The target is bacterial phosphoheptose isomerase.

Target sequence: MPISTQEQAERYARDLFQRSLALKARMLEGAYMAQLASMGQVIANALAAGNKLLLCGNGGSAADAQHLAAELLVRLRSHINRPGLPAMSLAMDASAMTACGNDYSYAAYYGRMVQALGVAGDVLLGITTSGRSPNVLHALEQGRKQGLITMGLLGGDGGPALALCDHALVVPDKETGRVQEMHITAGHVLMELTEEFLLTQGYIEAEG

Starting nanobody, numbered sequentially along the chain: EVQLVESGGGLVQAGGSLRLSCVASGIILDGNLLAWYRQPPGNERDWVATIIDDRLAYADSVKGRFTVSRDNAKNTLYLQMNSLEPEDTATYYCWDLREDIWGQGTLVTVSS

Co-folded model of the target and the binder:
Amino acid sequence: MPISTQEQAERYARDLFQRSLALKARMLEGAYMAQLASMGQVIANALAAGNKLLLCGNGGSAADAQHLAAELLVRLRSHINRPGLPAMSLAMDASAMTACGNDYSYAAYYGRMVQALGVAGDVLLGITTSGRSPNVLHALEQGRKQGLITMGLLGGDGGPALALCDHALVVPDKETGRVQEMHITAGHVLMELTEEFLLTQGYIEAEG
Amino acid sequence: EVQLVESGGGLVQAGGSLRLSCVASGIILDGNLLAWYRQPPGNERDWVATIIDDRLAYADSVKGRFTVSRDNAKNTLYLQMNSLEPEDTATYYCWDLREDIWGQGTLVTVSS
């Protein structure tokens, strides 16, 4: 139904919020919270061991990767002042992206970044709403080969990415926008859990 | 030089079974992510199943009915398809992630 009135636009907006709410409510059931808790602990353990978090995705999922990396690099919660924690979004160097796209392929870019920057024991978080993004698949495959812990924020049925992940959260929806809303929600949960686990372990202490 | 060749497609009645094979040459399948995709008539290629090492994953539409496996000694990927439905009618392709290569496909037609 085309939107031609203010009332139709309001109903449309309300429907999207309601679908997002319903999806969050659905994810409170089952094993999703246990998966998030496990993933947060794994990330915290890697950071405490001197390893780092690498993140990748496309479009809005690249924005999520960059957003979440900043939460560790700089600051997450205003009442906690602590040193930066090592995290990196792999989509940050435009020169590397254009060179890889020109000389090899765009599909190869994240895998090449993992090969060059990843160290055994690092965590790689691939963010793909479909679970089918070729560049994320190549990154996860390279991570497995190189001894990184592979993680996914996925959607739908998880796609081929699911088999490449040591840990995955599969949002039970196929609509990209709704899945991305859950991905950033889950991502913030992961970052807060990571910070809490590190504080509990004594690896970091709140400064000033 | 590097090839994936699918076989085992054909006509089968609904409720029937079929086993597809994908033989690789010029590459070693062990340790690679291998997948089956299918392209229904007039539609885009859809993911069906994936195998890497001891991990398996399946599209929701085929869970419980299809089983992916491999035989490393024969360098062959398999897809066992049971309880076939007319909606499973498609050309089935195998795919190797590392080399990013596809086979030529094998046609499966499921009649009602």

Every structure here is modelled, and every verdict on binding is a prediction from those models, not a measurement.

## Position 33

True or false: would tyrosine in place of the binder's Leu33 favor predicted binding? True, and this mutant becomes the running best.

Leucine at this CDR1 position rests against the target's Leu164. Tyrosine keeps that contact, reaches the target's Pro160 and hydrogen-bonds to its backbone. A broad ring with a polar tip seems to suit a nonpolar patch with exposed backbone beside it.

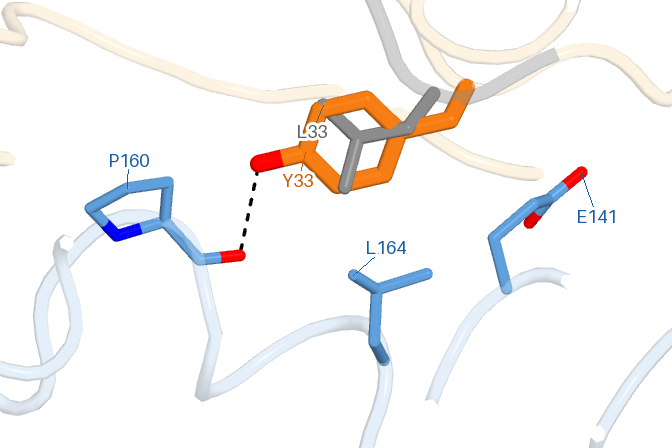
Tyrosine in place of Leu33 near Glu141, Pro160 and Leu164, with the old side chain gray, the new one orange and target residues blue. The close-ups each come from a single predicted structure, whose polar contacts are dashed; the description keeps to bonds found in a majority of the models.

## Position 55

Is valine in place of the binder's Arg55 predicted to be beneficial, detrimental or neutral? Strongly detrimental, so the running best stands.

This CDR2 arginine forms a salt bridge with the target's Asp166 and hydrogen-bonds to the backbone of Ala163 and Cys165. Valine only touches Ala163. The lost polar bonds apparently outweigh any relief from removing a positive charge near the target's Arg144.

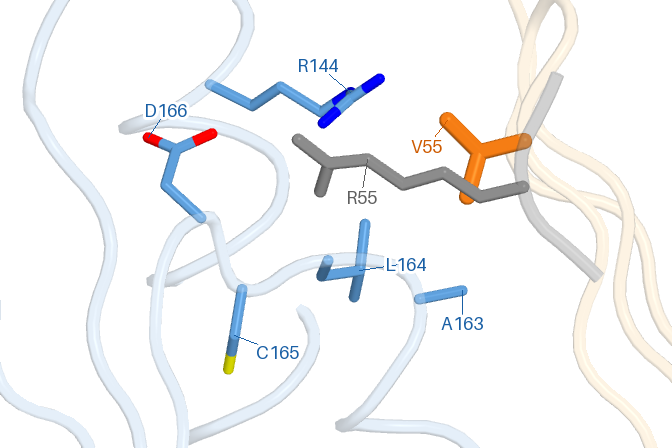
Valine in place of Arg55, with the target's Arg144, Ala163, Cys165 and Asp166.

## Position 52

What is the predicted consequence of serine in place of the binder's Ile52? Essentially unaltered binding, and the substitution is not kept.

Isoleucine, in CDR2, leans on the target's Ala163, whereas serine only grazes Ala163 and Arg144. That nonpolar contact seems to contribute little.

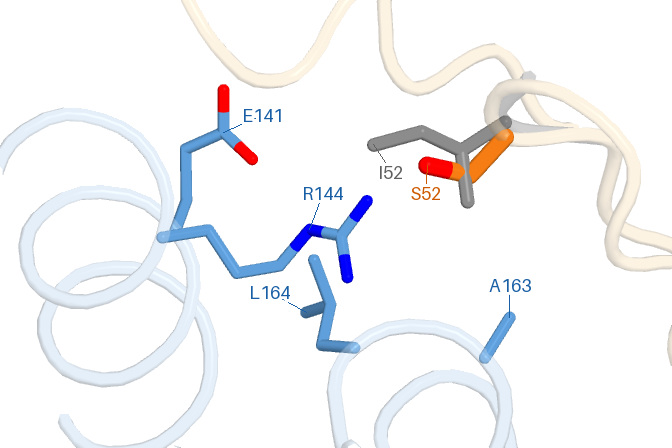
Serine in place of Ile52, with the target's Arg144, Ala163 and Leu164.

## Position 55 again

Does phenylalanine in place of the binder's Arg55 make for a weaker predicted binder? Yes, far weaker, and Arg55 stays.

The mutant cannot be placed reliably on the target, so its contacts are unknown. A phenyl ring has no way to reproduce arginine's salt bridge or backbone hydrogen bonds, which is a likely cause.

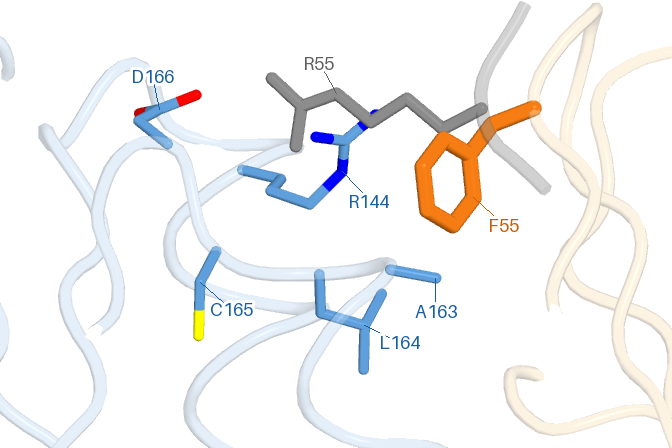
Phenylalanine in place of Arg55, with the target's Ala163, Cys165 and Asp166.

## Position 97

How would you classify asparagine in place of the binder's Leu97: enhancing, neutral or detrimental to predicted affinity? Severely detrimental, so leucine remains.

This CDR3 leucine nestles against the target's helical residues Leu137, His138, Glu141 and Leu164. Asparagine makes hydrogen bonds with Leu137, His138 and Glu141 but loses Leu164, and the binder's Asp100 leaves His138. Polar groups give up water on burial, so the new bonds probably cannot repay the loss of nonpolar packing.

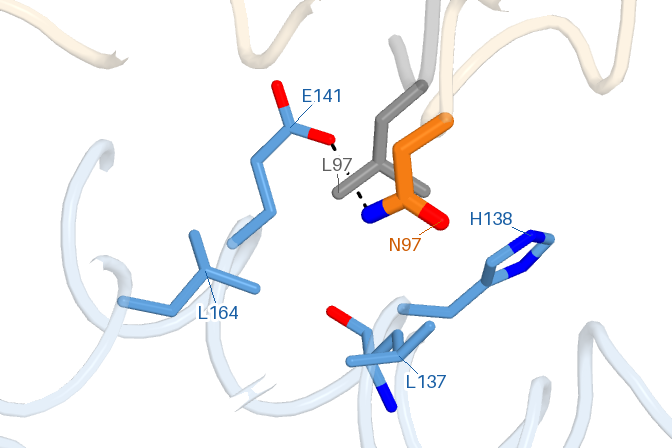
Asparagine in place of Leu97, with the target's Leu137, His138, Glu141 and Leu164.

## Tryptophan at 55

Is the predicted effect of tryptophan in place of the binder's Arg55 positive, negative or null? Sharply negative, and the running best is unchanged.

No dependable binding arrangement emerges. Tryptophan can donate a hydrogen bond, but it lacks the charge that pairs with the target's Asp166. With valine and phenylalanine also faring badly, hydrophobic bulk looks like a poor substitute here.

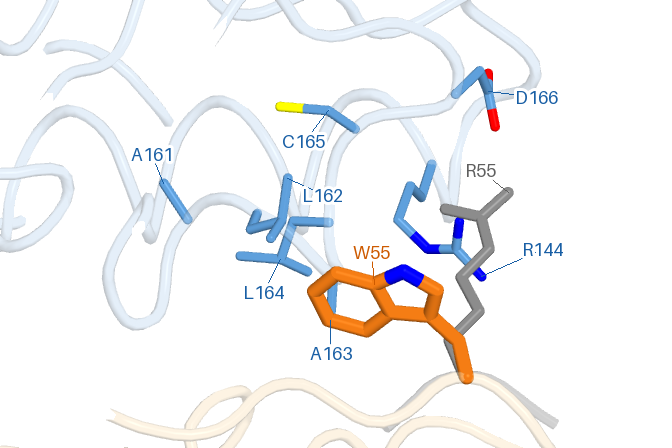
Tryptophan in place of Arg55, laid onto the earlier design's pose near the target's Ala163, Cys165 and Asp166.

## Positions 53, 58 and 59

True or false: would asparagine in place of the binder's Asp53, isoleucine in place of Tyr58 and leucine in place of Ala59 together favor predicted binding? False; they heavily disfavor it and are dropped.

All lie in CDR2. Asn53 gives up aspartate's salt bridge to the target's Arg144, Ile58 loses a faint contact with Asp157, and Leu59 stays marginal. The binder's Asp60 also loses its backbone hydrogen bond to Asp157. These losses may matter, but no single substitution can be blamed.

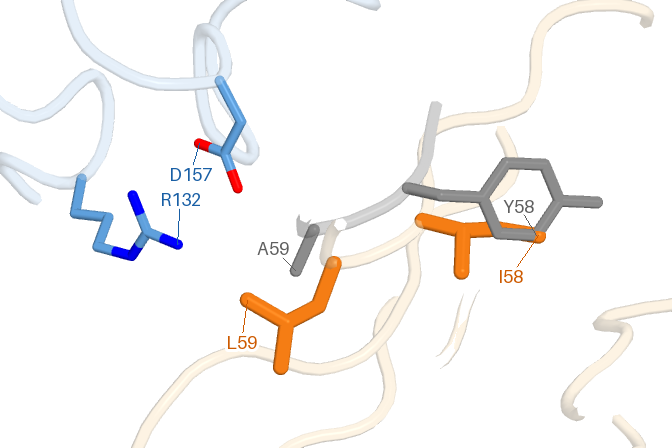
Leucine in place of Ala59 and isoleucine in place of Tyr58, with the target's Arg132 and Asp157.

## Positions 52, 57 and 59

Which word fits the prediction for lysine in place of the binder's Ile52, glutamine in place of Ala57 and leucine in place of Ala59: beneficial, detrimental or neutral? Detrimental, and none is carried forward.

Lys52 trades contact with the target's Ala163 for a salt bridge to Glu141, Gln57 settles against Leu162 and Ala163, and Leu59 remains peripheral. Meanwhile the binder's Asp53 loses its bridge to Arg144, and its Asp60 parts from Asp157. The new contacts seem not to make up for those displaced.

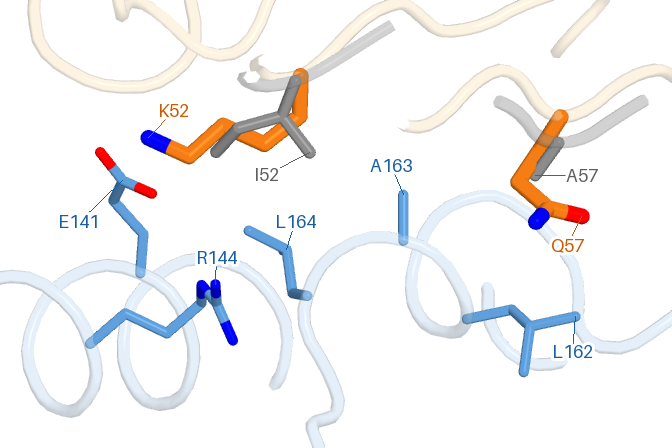
Lysine in place of Ile52 and glutamine in place of Ala57, with the target's Glu141, Arg144, Leu162 and Ala163.

## Glycine at 52

How would you summarise the modelled consequence of glycine in place of the binder's Ile52? Reduced binding, so isoleucine stays.

Glycine makes no lasting target contact. The binder's Trp47 and Thr50 gain contacts, but its Arg55 loses the hydrogen bond to the target's Ala163, and its Leu97 and Asp100 lose some packing. Since serine is tolerated, the trouble may be a looser CDR2 backbone more than the missing bulk.

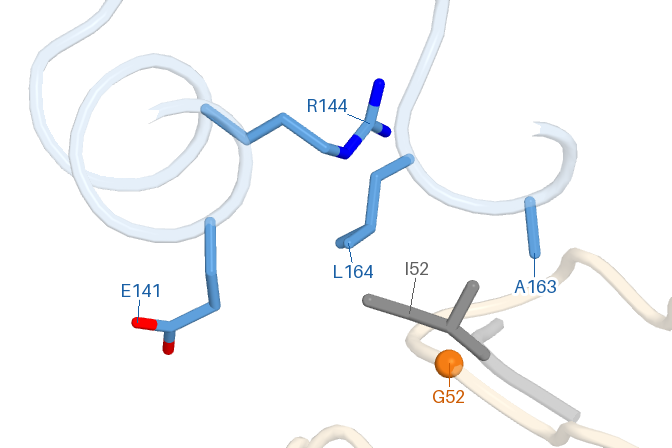
Glycine in place of Ile52, with the target's Arg144, Ala163 and Leu164.

## Position 98

Might glutamate in place of the binder's Arg98 weaken predicted binding? No, it strengthens it, and this mutant is the new running best.

Arginine, in CDR3, bridges to the target's Glu141 but sits close to the positive Lys145. Glutamate lies against Glu141 despite their like charges and forms a salt bridge with Arg144. With both Arg144 and Lys145 nearby, this part of the helix may be an uncomfortable place for another positive charge.

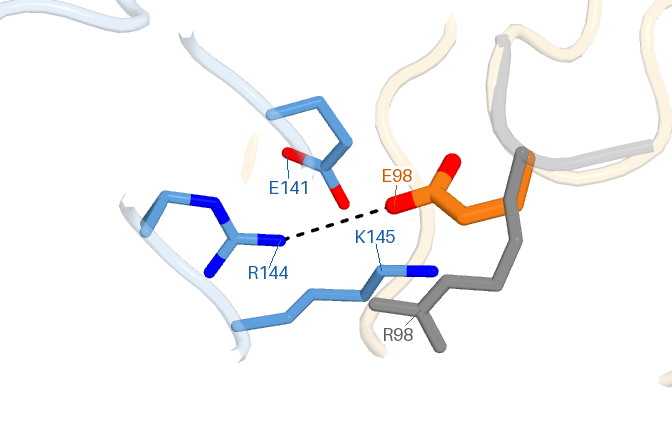
Glutamate in place of Arg98, with the target's Glu141, Arg144 and Lys145.

## Positions 50, 55 and 100

Are tryptophan in place of the binder's Thr50, isoleucine in place of Arg55 and threonine in place of Asp100 jointly enhancing, neutral or detrimental to computed affinity? Highly detrimental, and all are discarded.

Beforehand, Thr50 in CDR2 skims the target's Pro160 and Ala163, Arg55 holds Asp166 and the nearby backbone, and Asp100 in CDR3 touches His138. The mutant's placement is too uncertain to give new contacts. Earlier mutants suggest that losing Arg55 could be enough, though the other substitutions may contribute.

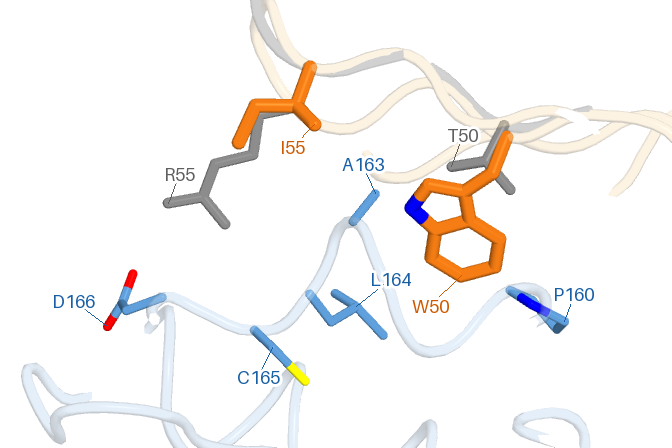
Isoleucine in place of Arg55 and tryptophan in place of Thr50, laid onto the earlier design's pose near the target's Pro160, Ala163 and Asp166.

## Position 97 again

Does threonine in place of the binder's Leu97 have a positive, negative or null effect on predicted affinity? A large negative one, and Leu97 is retained.

Leucine contacts the target's His138 and Glu141 in the running best, while the shorter threonine reaches only Glu141. As with asparagine, a smaller, more polar side chain seems to cover this surface poorly.

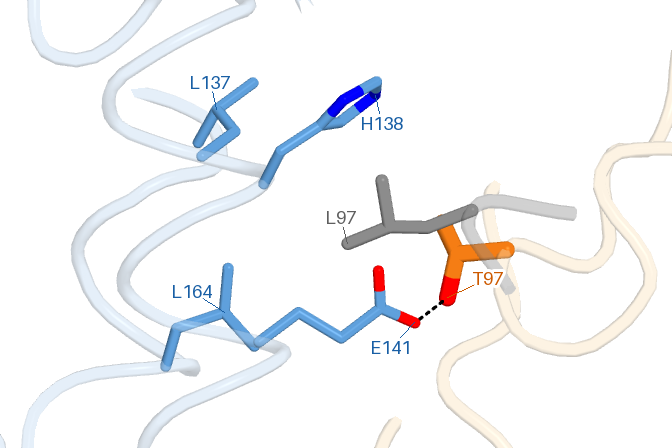
Threonine in place of Leu97, with the target's Leu137, His138, Glu141 and Leu164.

## Positions 32, 52 and 57

True or false: would arginine in place of the binder's Asn32, leucine in place of Ile52 and serine in place of Ala57 favor predicted binding? True, and all three pass into the new running best.

Position 32, in CDR1, stays clear of the target. Leu52 keeps isoleucine's contact with the target's Arg144 but not Ala163, and Ser57 only brushes Gly159 and Ala163. The binder's Asp53 even loses its salt bridge to Arg144. The contacts do not explain the gain, and no one substitution can take the credit.

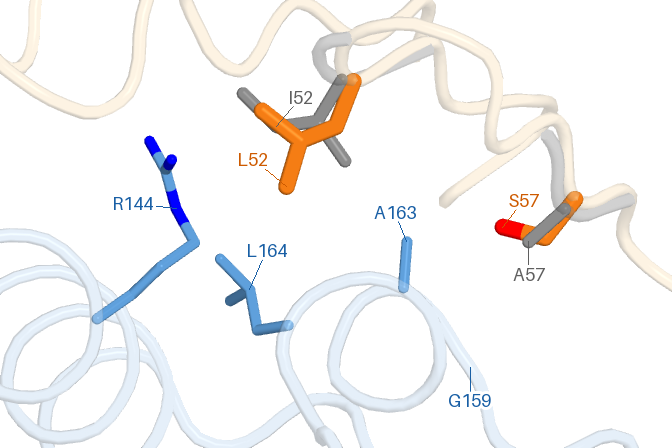
Leucine in place of Ile52 and serine in place of Ala57, with the target's Arg144, Gly159 and Ala163.

## Position 33 again

Would you call leucine in place of the binder's Tyr33 beneficial, detrimental or neutral for predicted binding? Detrimental, so tyrosine stays.

Leucine still meets the target's Leu164 but gives up both the packing and the hydrogen bond at Pro160. This reversal supports the idea that tyrosine's reach to Pro160 is what helps.

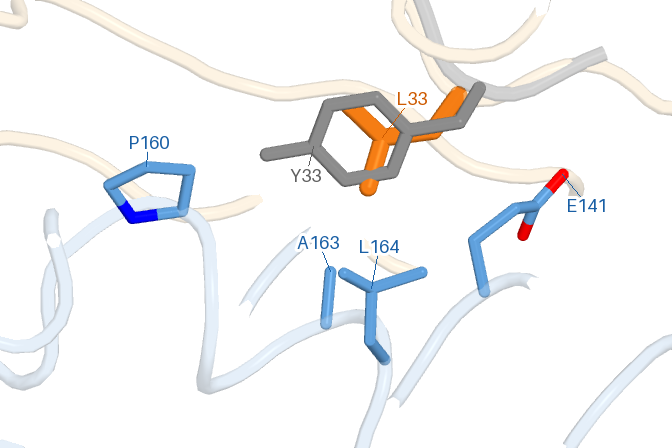
Leucine in place of Tyr33, with the target's Pro160, Ala163 and Leu164.

## Positions 28, 33 and 100

What happens to predicted binding with threonine in place of the binder's Ile28, asparagine in place of Tyr33 and methionine in place of Asp100? It is greatly reduced, and the running best holds.

Ile28, in CDR1, has no stable target contact to lose, whereas Tyr33 engages the target's Pro160 and Leu164, and Asp100 touches His138. No trustworthy complex is found for the mutant. Losing the tyrosine is a plausible cause, but this combination cannot isolate it.

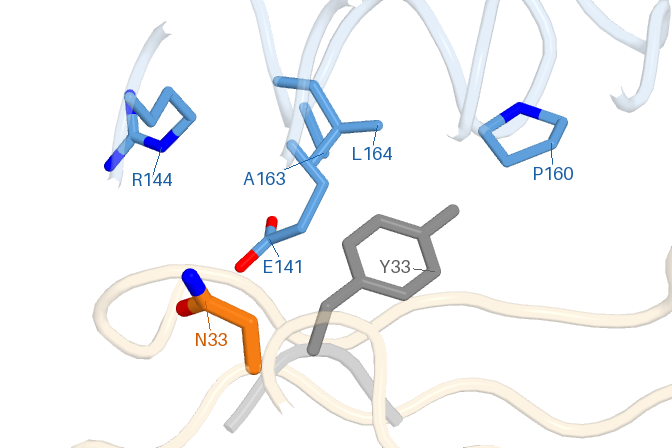
Asparagine in place of Tyr33, with the target's Pro160, Ala163 and Leu164.

## Position 98 again

Could glutamine in place of the binder's Glu98 make it a weaker binder in the prediction? Not weaker, just about equivalent, and glutamate is kept.

In the running best, glutamate bridges to the target's Lys145 while lying near the like-charged Glu141. Glutamine hardly engages either, so attraction and repulsion may roughly cancel. The earlier gain here may owe more to removing arginine than to adding a negative charge.

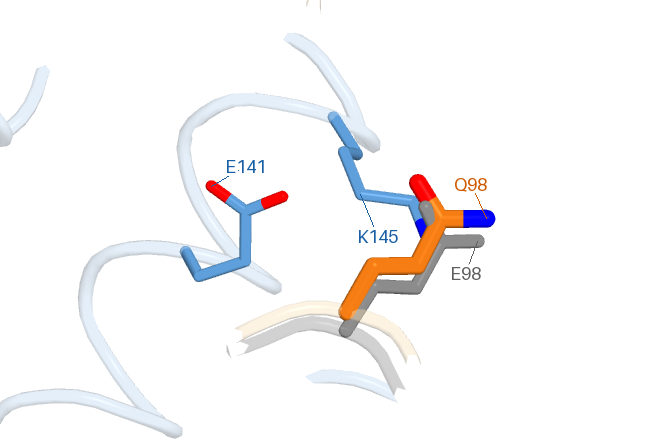
Glutamine in place of Glu98, with the target's Glu141 and Lys145.

## Position 30

Is glutamate in place of the binder's Asp30 enhancing, neutral or detrimental to modelled affinity? Neutral, and it is not adopted.

Neither side chain at this CDR1 position holds a contact with the target, and the charge is the same, so there is little to alter the interface.

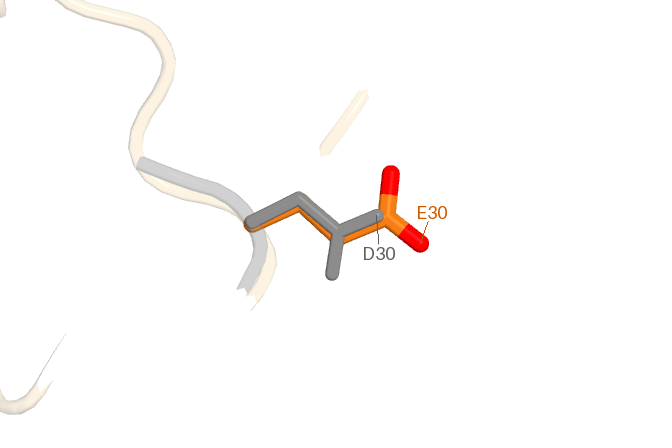
Glutamate in place of Asp30, with no target residue close enough to be drawn.

## Position 31

Is the expected effect on affinity of asparagine in place of the binder's Gly31 positive, negative or null? Roughly null, so glycine remains.

Both residues make only glancing contact with the target's Arg144 from CDR1. The binder's Leu97 loses its contact with the target's Leu137, at no evident cost.

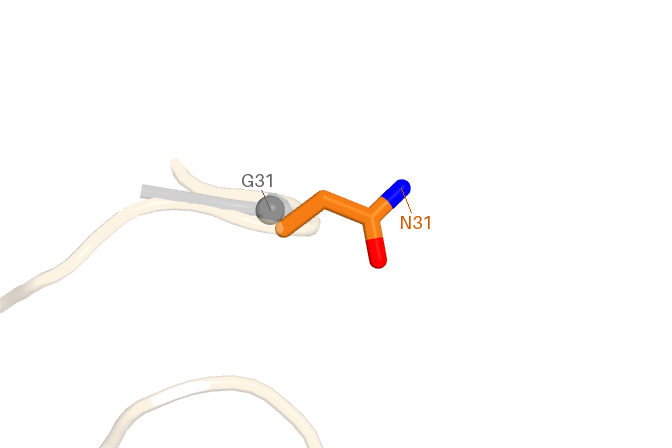
Asparagine in place of Gly31, with no target residue close enough to be drawn.

## The overall best

The best design carries Arg32, Tyr33, Leu52, Ser57 and Glu98. It is predicted to bind far better than the starting nanobody, and its interface is modelled with confidence.

Final sequence: EVQLVESGGGLVQAGGSLRLSCVASGIILDGRYLAWYRQPPGNERDWVATILDDRLSYADSVKGRFTVSRDNAKNTLYLQMNSLEPEDTATYYCWDLEEDIWGQGTLVTVSS

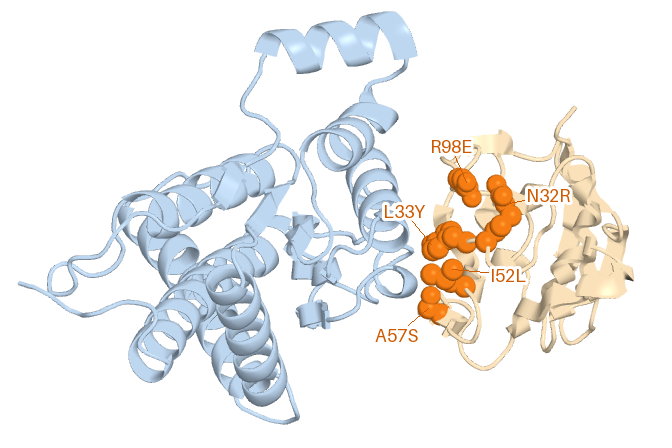
The whole final complex, with the target pale blue, the binder pale orange and the side chains that differ from the start as orange spheres.

## What this target wants

The predictions favor a binder anchored by positions 55, 97 and 33. At 55 they favor arginine, whose long, charged side chain reaches the target's Asp166 and the backbone of Ala163. At 97 they favor leucine, a nonpolar cover for the target's Leu137, His138, Glu141 and Leu164. At 33 they favor tyrosine, which spans the target's Pro160 and Leu164 and hydrogen-bonds to the Pro160 backbone.

At binder position 98, glutamate is favored over arginine, and glutamine does about as well. Position 52 tolerates isoleucine or serine, and leucine in the combination tried, while the substitutions at 30 and 31 make little difference. The binder's Asp46, Trp47, Asp60, Trp95 and Asp100 also meet the target, but none is tested alone.

The predictions disfavor hydrophobic replacements at 55, small polar residues at 97, leucine at 33 and glycine at 52. They also caution against trusting a new hydrogen bond or salt bridge that comes at the expense of existing contacts.